Interviewer: The target is transcription factor IWS1 from Saccharomyces cerevisiae.

Target sequence: DPFTDDLEQYLDEKILRLKDEMNIAAQLDIDTLNKRIETGDTSLIAMQKVKLLPKVVSVLSKANLADTILDNNLLQSVRIWLEPLPDGSLPSFEIQKSLFAALNDLPVKTEHLKESGLGRVVIFYTKSKRVEAQLARLAEKLIAEWTRPIIG

Starting minibinder: MSRLKENPEEAELVRQFDEIMRANVMDPASWAEMDRIKERLPDQLADIALMRALDALDEALERRRR

Computed backbone of the complex, before any changes:
């Protein structure tokens, strides 16, 4: 059905553009934090992920986009946003909270975790002393759901 | 920013952590030992070490898939 194929392509392109936007926002925030460290200028605030977050949450919340999100590996960008920086800095609490809430509603499978690298980052959130207990418990719930035995 | 060059005690703890990780990251006893070392590190360094161990575990599991 060519009309269905056109819609799928449009949605794929929408998700791929968001993936690129998320990766750019993450890199810009890394650049800002590095400059803050190098110059000691505490007025430099990493805000690019926070500014984009409402759009990310809006897209992740739409059940009709779940397959497109997972098939285009948008979870790779979610992993990047949640991942600690090389110096060990964590993303803002708002990013942590919003993205874990969104993940709770997605039908994530083992292949999606492998391709994105998200699983190991969510495990990190279950183990770090710097993560609030509420989020650590949500991370534990997600890991338990994702690792439930599957016959195959 | 790393303080390992300026703090030999923390550098030694990180080295011990990495040694246990490289020996057998899939062994639960190794994780118990790594957890004890993490408790002696500043939280930020502990998280860096934790991420390295999780990356190593992921690589080890990849080698074991059917």
């Amino acid at each position: 059905d060519p009309f269905t194929d056109d819609l799928e392509q449009y949605l794929d392109e929408k998700i791929l553009r968001l993936k690129d936007e998320m990766n750019i926002a993450a890199q810009l925030d890394i650049d800002t934090l590095n400059k803050r460290i190098e110059t000691g200028d505490t007025s430099l605030i990493a805000m690019q992920k926070v500014k984009l977050l409402p759009k990310v949450v809006s897209v992740l919340s739409k059940a009709n986009l779940a397959d497109t999100i997972l098939d285009n590996n948008l979870l790779q960008s979610v992993r990047i946003w949640l991942e600690p920086l090389p110096d060990g800095s964590l993303p803002s609490f708002e990013i942590q909270k919003s993205l874990f809430a969104a993940l709770n509603d997605l039908p994530v499978k083992t292949e999606h975790l492998k391709e994105s690298g998200l699983g190991r980052v969510v495990i990190f959130y279950t183990k770090s002393k710097r993560v609030e207990a509420q989020l650590a418990r949500l991370a534990e719930k997600l890991i338990a759901e994702w690792t439930r035995p599957i016959i195959g | 920013m790393s303080r390992l060059k300026e703090n030999p005690e923390e550098a030694e703890l990180v080295r011990q952590f990495d040694e246990i990780m490289r020996a057998n990251v899939m062994d639960p006893a190794s994780w118990a030992e790594m957890d004890r070392i993490k408790e002696r590190l500043p939280d930020q360094l502990a998280d860096i070490a934790l991420m390295r161990a999780l990356d190593a575990l992921d690589e080890a599991l990849e080698r074991r898939r059917r």

Designer: The structures and the direction of every change in binding are computed predictions, with no measurement to confirm them.

Interviewer: What happens with E39A and D47Q in the binder?

Designer: E39, on helix 2, forms a salt bridge with target K129. D47, on helix 3, forms one with target R130, hydrogen-bonds to S128 and rests against F124. The mutant ranks far worse than the start, which remains the incumbent. No reliable binding arrangement emerges, perhaps because two negative charges facing a basic patch are gone.

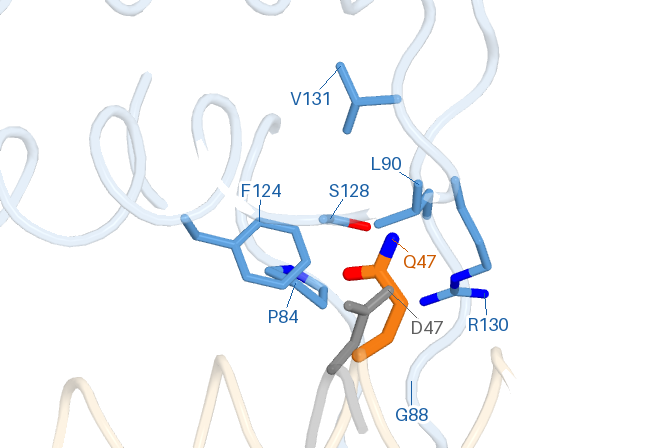
Binder mutation D47Q near target F124, S128 and R130, with the old side chain gray, the new one orange and target residues blue. In every panel, a dashed line is a polar contact in that particular model; some don't hold up in repeat predictions, and the text doesn't count them.

Interviewer: What about M1V, E39P, D43L and E62D?

Designer: M1 grazes target D87, E39 pairs with target K129, D43 lies against target K129 and R130, and E62 has no steady partner. This combination ranks far worse and cannot be placed with confidence. Proline may distort helix 2, and again two acids disappear beside the basic patch.

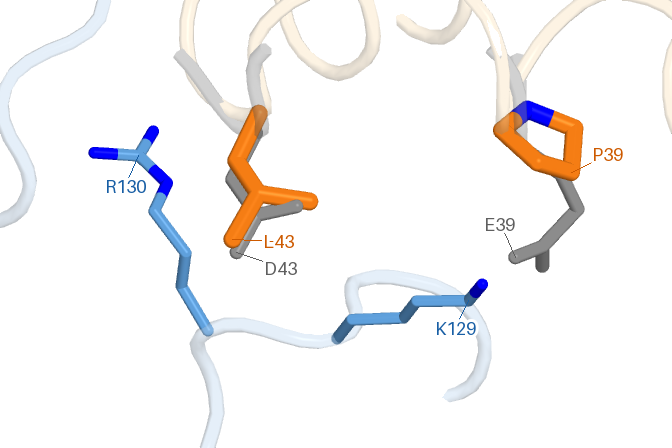
Binder mutations D43L and E39P beside target K129 and R130.

Interviewer: How do L54F and R65I fare?

Designer: Both are on helix 3, where L54 sits against target I123 and F124, and R65 is near the similarly charged target K114. The pair ranks far worse, with no dependable pose. Removing a repulsion should help, so I suspect phenylalanine is too bulky, though neither mutation is tested alone.

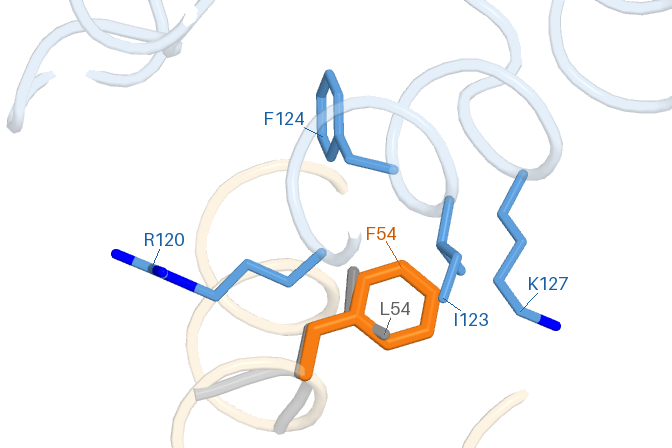
Binder mutation L54F among target R120, I123, F124 and K127.

Interviewer: And L50D, M51S, E62D and R65F?

Designer: L50 touches target F124 and K127, and M51 touches target P84 and F124. E62 has no lasting contact, while R65 neighbors target K114. The result ranks far worse. Its placement is uncertain, but small polar side chains would probably strip the hydrophobic cover from the target's F124 ring.

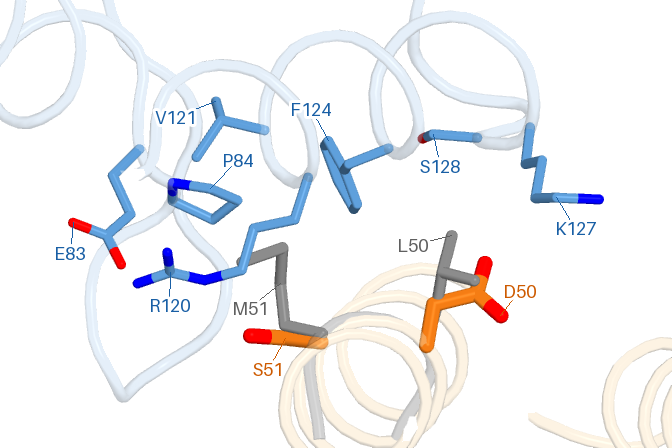
Binder mutations M51S and L50D near target P84, F124 and K127.

Interviewer: What do K38E and D47E do?

Designer: K38, on helix 2, makes no steady contact, whereas D47 engages target F124, S128 and R130. Together the mutations rank far worse and yield no convincing complex. Glutamate keeps the charge at 47, but its extra carbon may misalign the polar contacts. The charge reversal at 38 could also be responsible.

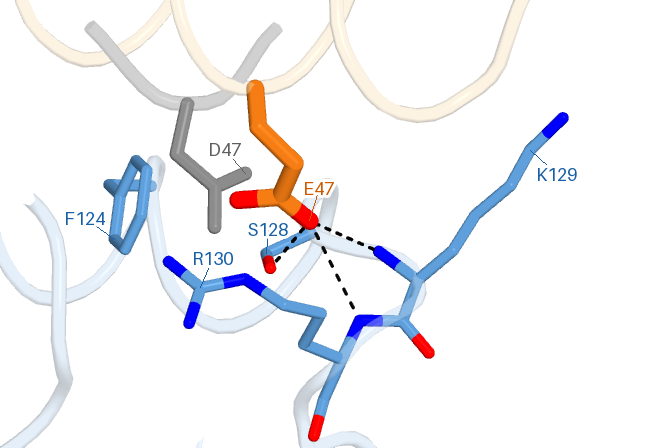
Binder mutation D47E beside target F124, S128 and R130.

Interviewer: How about D43P, Q44G, L50R and M51L?

Designer: D43 lies against target K129 and R130. Q44 hydrogen-bonds to the backbone of target D87 and touches G88 and R130, while L50 and M51 both meet target F124. This mutant also ranks far worse, its docking unresolved. Proline and glycine together may unsettle the start of helix 3, and arginine puts charge into a hydrophobic contact.

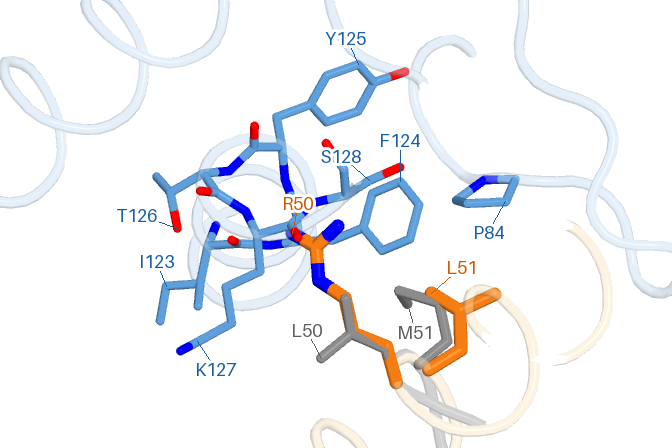
Binder mutations L50R and M51L near target P84, F124 and K127.

Interviewer: What comes of Q44N with I48L?

Designer: Both residues face a target loop, Q44 bonding to the backbone of its D87 and I48 touching its G88. The mutant ranks far better and becomes the incumbent. N44 keeps the hydrogen bond but leaves target R130, and both new residues touch target G88. Binder L4 now reaches target D87, while binder D43 stops leaning on target K129. A shorter amide and a more helix-friendly leucine may seat the binder more comfortably, although such modest contact changes don't fully explain so large a gain.

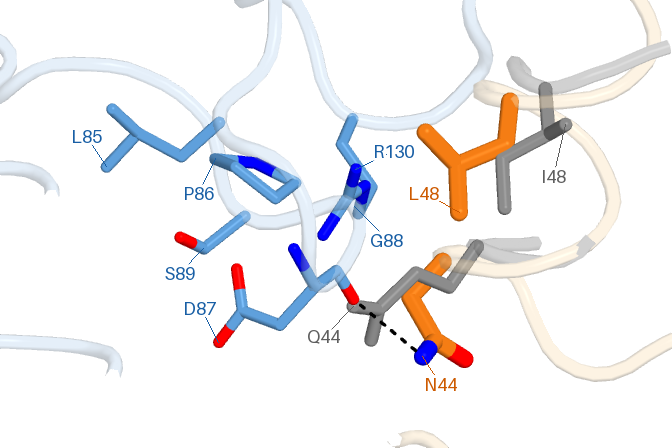
Binder mutations Q44N and I48L beside target P86, D87, G88 and R130.

Interviewer: What about D55H and D58G?

Designer: In the incumbent, both aspartates form salt bridges from helix 3 to target R120. Replacing them ranks better, so both mutations carry forward. H55 lies against target R120 and hydrogen-bonds to it and to target E83, while G58 only brushes the arginine. Binder L48 gains contact with target P86, and binder R65 with target K114. Histidine can donate and accept hydrogen bonds, which may suit this mixed-charge patch, but its share of the gain isn't isolated.

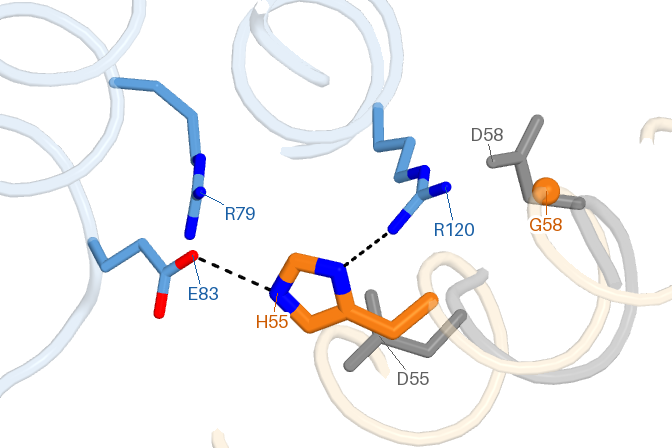
Binder mutations D55H and D58G near target R79, E83 and R120.

Interviewer: And D47Y, L48Q, L50F and E59L?

Designer: D47 bonds to target S128 and R130, L48 covers target P86 and G88, L50 meets target F124 and K127, and E59 skims target R120. The set ranks far worse than the incumbent, without a trustworthy pose. Two new rings may crowd target F124, and tyrosine cannot replace the aspartate's salt bridge.

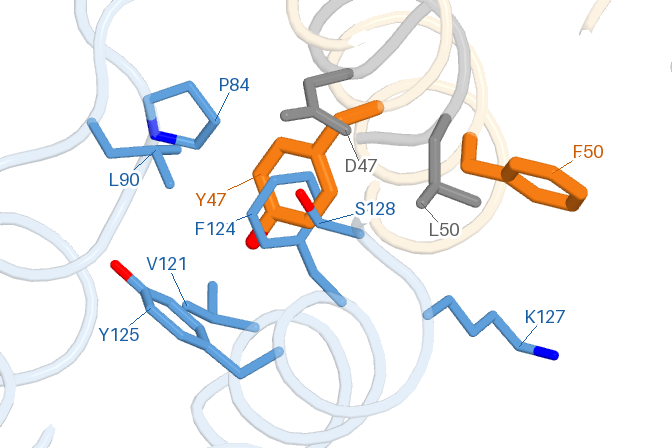
Binder mutations D47Y and L50F around target F124, K127 and S128.

Interviewer: Where do E39K, L48R, L54A and G58K land?

Designer: E39 pairs with target K129, L48 rests on target P86 and G88, L54 contacts target I123 and F124, and G58 hardly reaches target R120. They rank far worse, and the prediction settles on no clear arrangement. Added positive charges plausibly repel this basic surface, while alanine shrinks a hydrophobic contact.

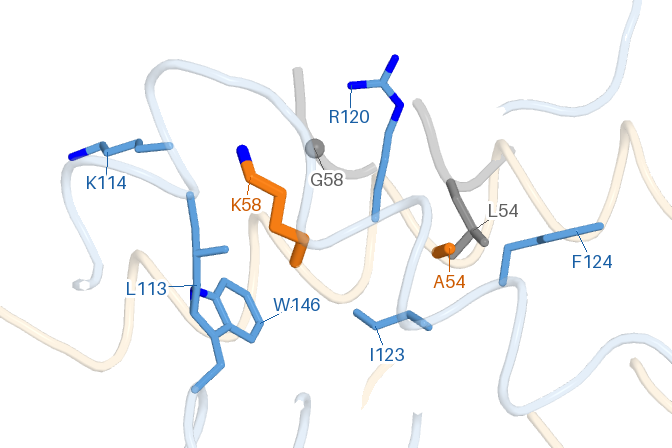
Binder mutations L54A and G58K near target R120, I123 and F124.

Interviewer: Suppose E39K comes with L50A, M51A and L54V?

Designer: Besides the E39 bridge to target K129, that alters three side chains around target F124, with M51 also reaching target P84, R120 and V121. The mutant ranks far worse. No pose is credible enough to read contacts from, but the smaller residues probably leave gaps, and the lysine would face a like charge.

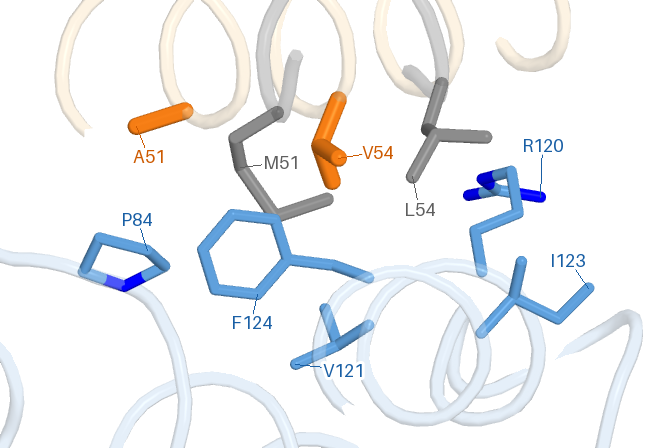
Binder mutations M51A and L54V beside target P84, V121, I123 and F124.

Interviewer: What happens with L48Q and H55L?

Designer: L48 sits on target P86 and G88, and H55 links target E83 and R120. This pair ranks far worse, and the binder shifts. Q48 has no steady partner, L55 moves onto target T147 and I150, binder N44 loses target D87 and G88, and binder M51 leaves target R120. A nonpolar 48 and a polar 55 may help hold the helix in register.

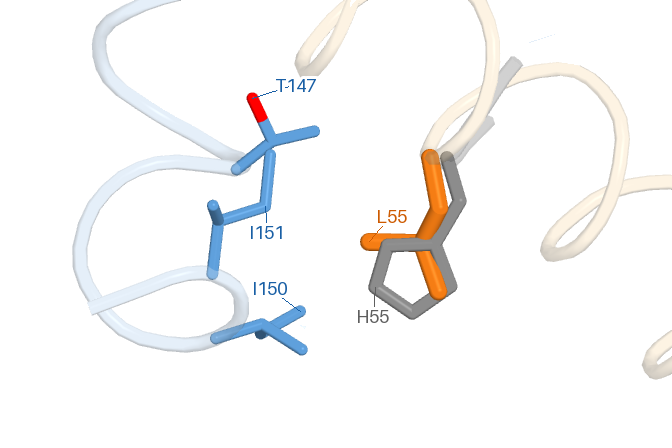
Binder mutation H55L with target T147, I150 and I151.

Interviewer: How do N44Q and E62M compare?

Designer: N44 bonds to the backbone of target D87, and in the incumbent E62 has a salt bridge to target R120. The mutant ranks worse. Q44 touches target G88 and R130 without that hydrogen bond, M62 lies against target K114, and binder L48 loses target P86. Either missing polar link could account for the decline.

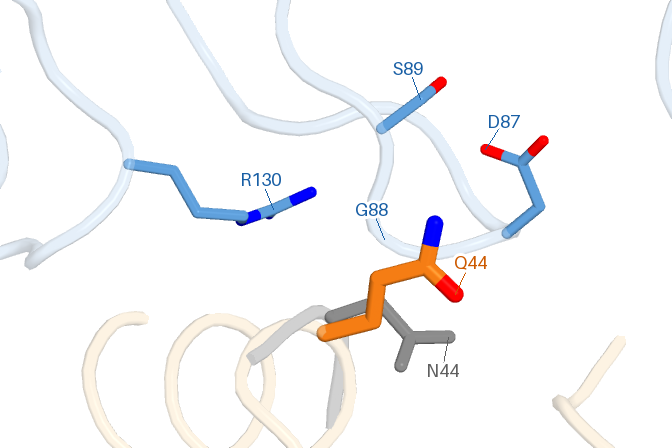
Binder mutation N44Q near target D87, G88 and R130.

Interviewer: What about E39Y and L48F?

Designer: E39 supplies the bridge to target K129, and L48 fits against target P86 and G88. With aromatics there, the design ranks far worse and has no well-defined placement. Tyrosine gives up the charge pairing, and phenylalanine may be too large so near the loop's backbone.

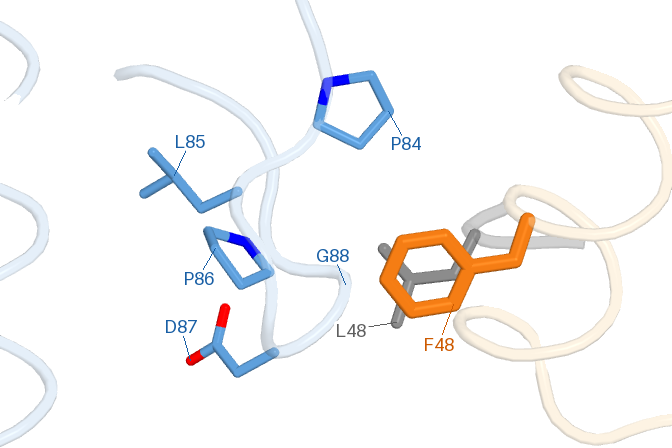
Binder mutation L48F beside target P86, D87 and G88.

Interviewer: And A11R, E33R, E59D and R65A?

Designer: A11 on helix 1 and E33 on helix 2 have no steady target contact. E59 grazes target R120, and R65 lies against the positive target K114. This mutant ranks better and takes over as incumbent. D59 forms a salt bridge with target R120, while R11, R33 and A65 make no lasting contact. The new bridge and the relief of repulsion are likely contributors, though the arginines might act indirectly.

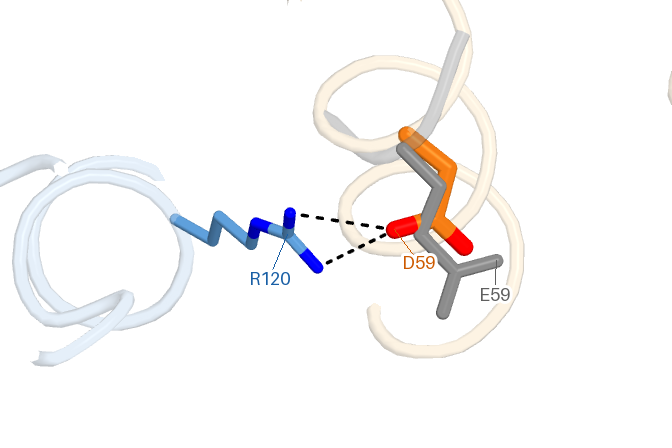
Binder mutation E59D beside target R120.

Interviewer: What do N44G and H55L give?

Designer: N44 hydrogen-bonds to the backbone of target D87, and H55 to target E83 and R120. The result ranks far worse. G44 only skims target G88 and R130. L55 still touches target R120, with a backbone hydrogen bond, but has no link to target E83, and binder E62 loses its salt bridge. Thinning the polar contacts at both ends of the helix probably explains the drop.

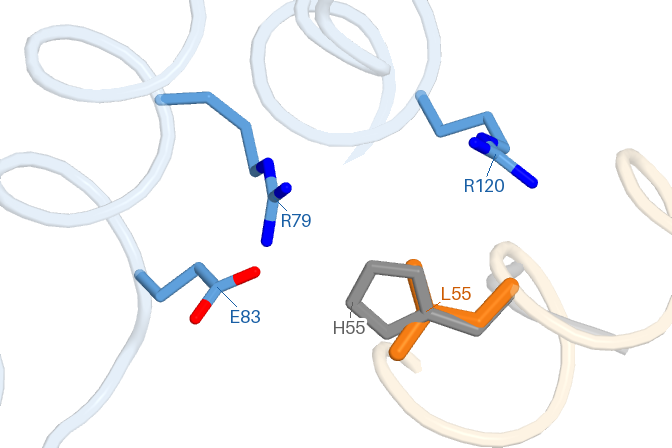
Binder mutation H55L near target R79, E83 and R120.

Interviewer: Which design is best overall?

Designer: The incumbent carrying A11R, E33R, Q44N, I48L, D55H, D58G, E59D and R65A. It ranks far better than the start, and its interface is predicted with confidence.

Final sequence: MSRLKENPEERELVRQFDEIMRANVMDPASWARMDRIKERLPDNLADLALMRALHALGDALERRAR

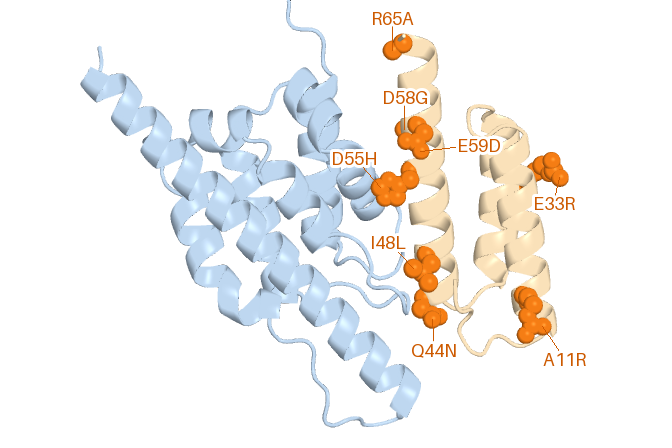
The whole final complex, with the target pale blue, the binder pale orange and side chains that differ from the start as orange spheres.

Interviewer: What does this target want from a binder?

Designer: The predictions favor a helix with a hydrophobic center and polar contacts on either side. Binder L50, M51 and L54 surround target F124, and binder L48 covers target P86 and G88. Toward one end, they favor asparagine at 44 for the backbone of target D87, aspartate at 47 for target S128 and R130, and acids at 39 and 43 near target K129. Toward the other, they favor histidine at 55 between target E83 and R120, acids at 59 and 62 for that arginine, and a small neutral residue at 65 near target K114.

They disfavor shrinking or charging the hydrophobic center, aromatics at 47, 48, 50 or 54, leucine at 55, proline at 39 or 43, and positive charges facing the target's basic residues. Every mutant combines mutations, so each single-position preference remains an inference.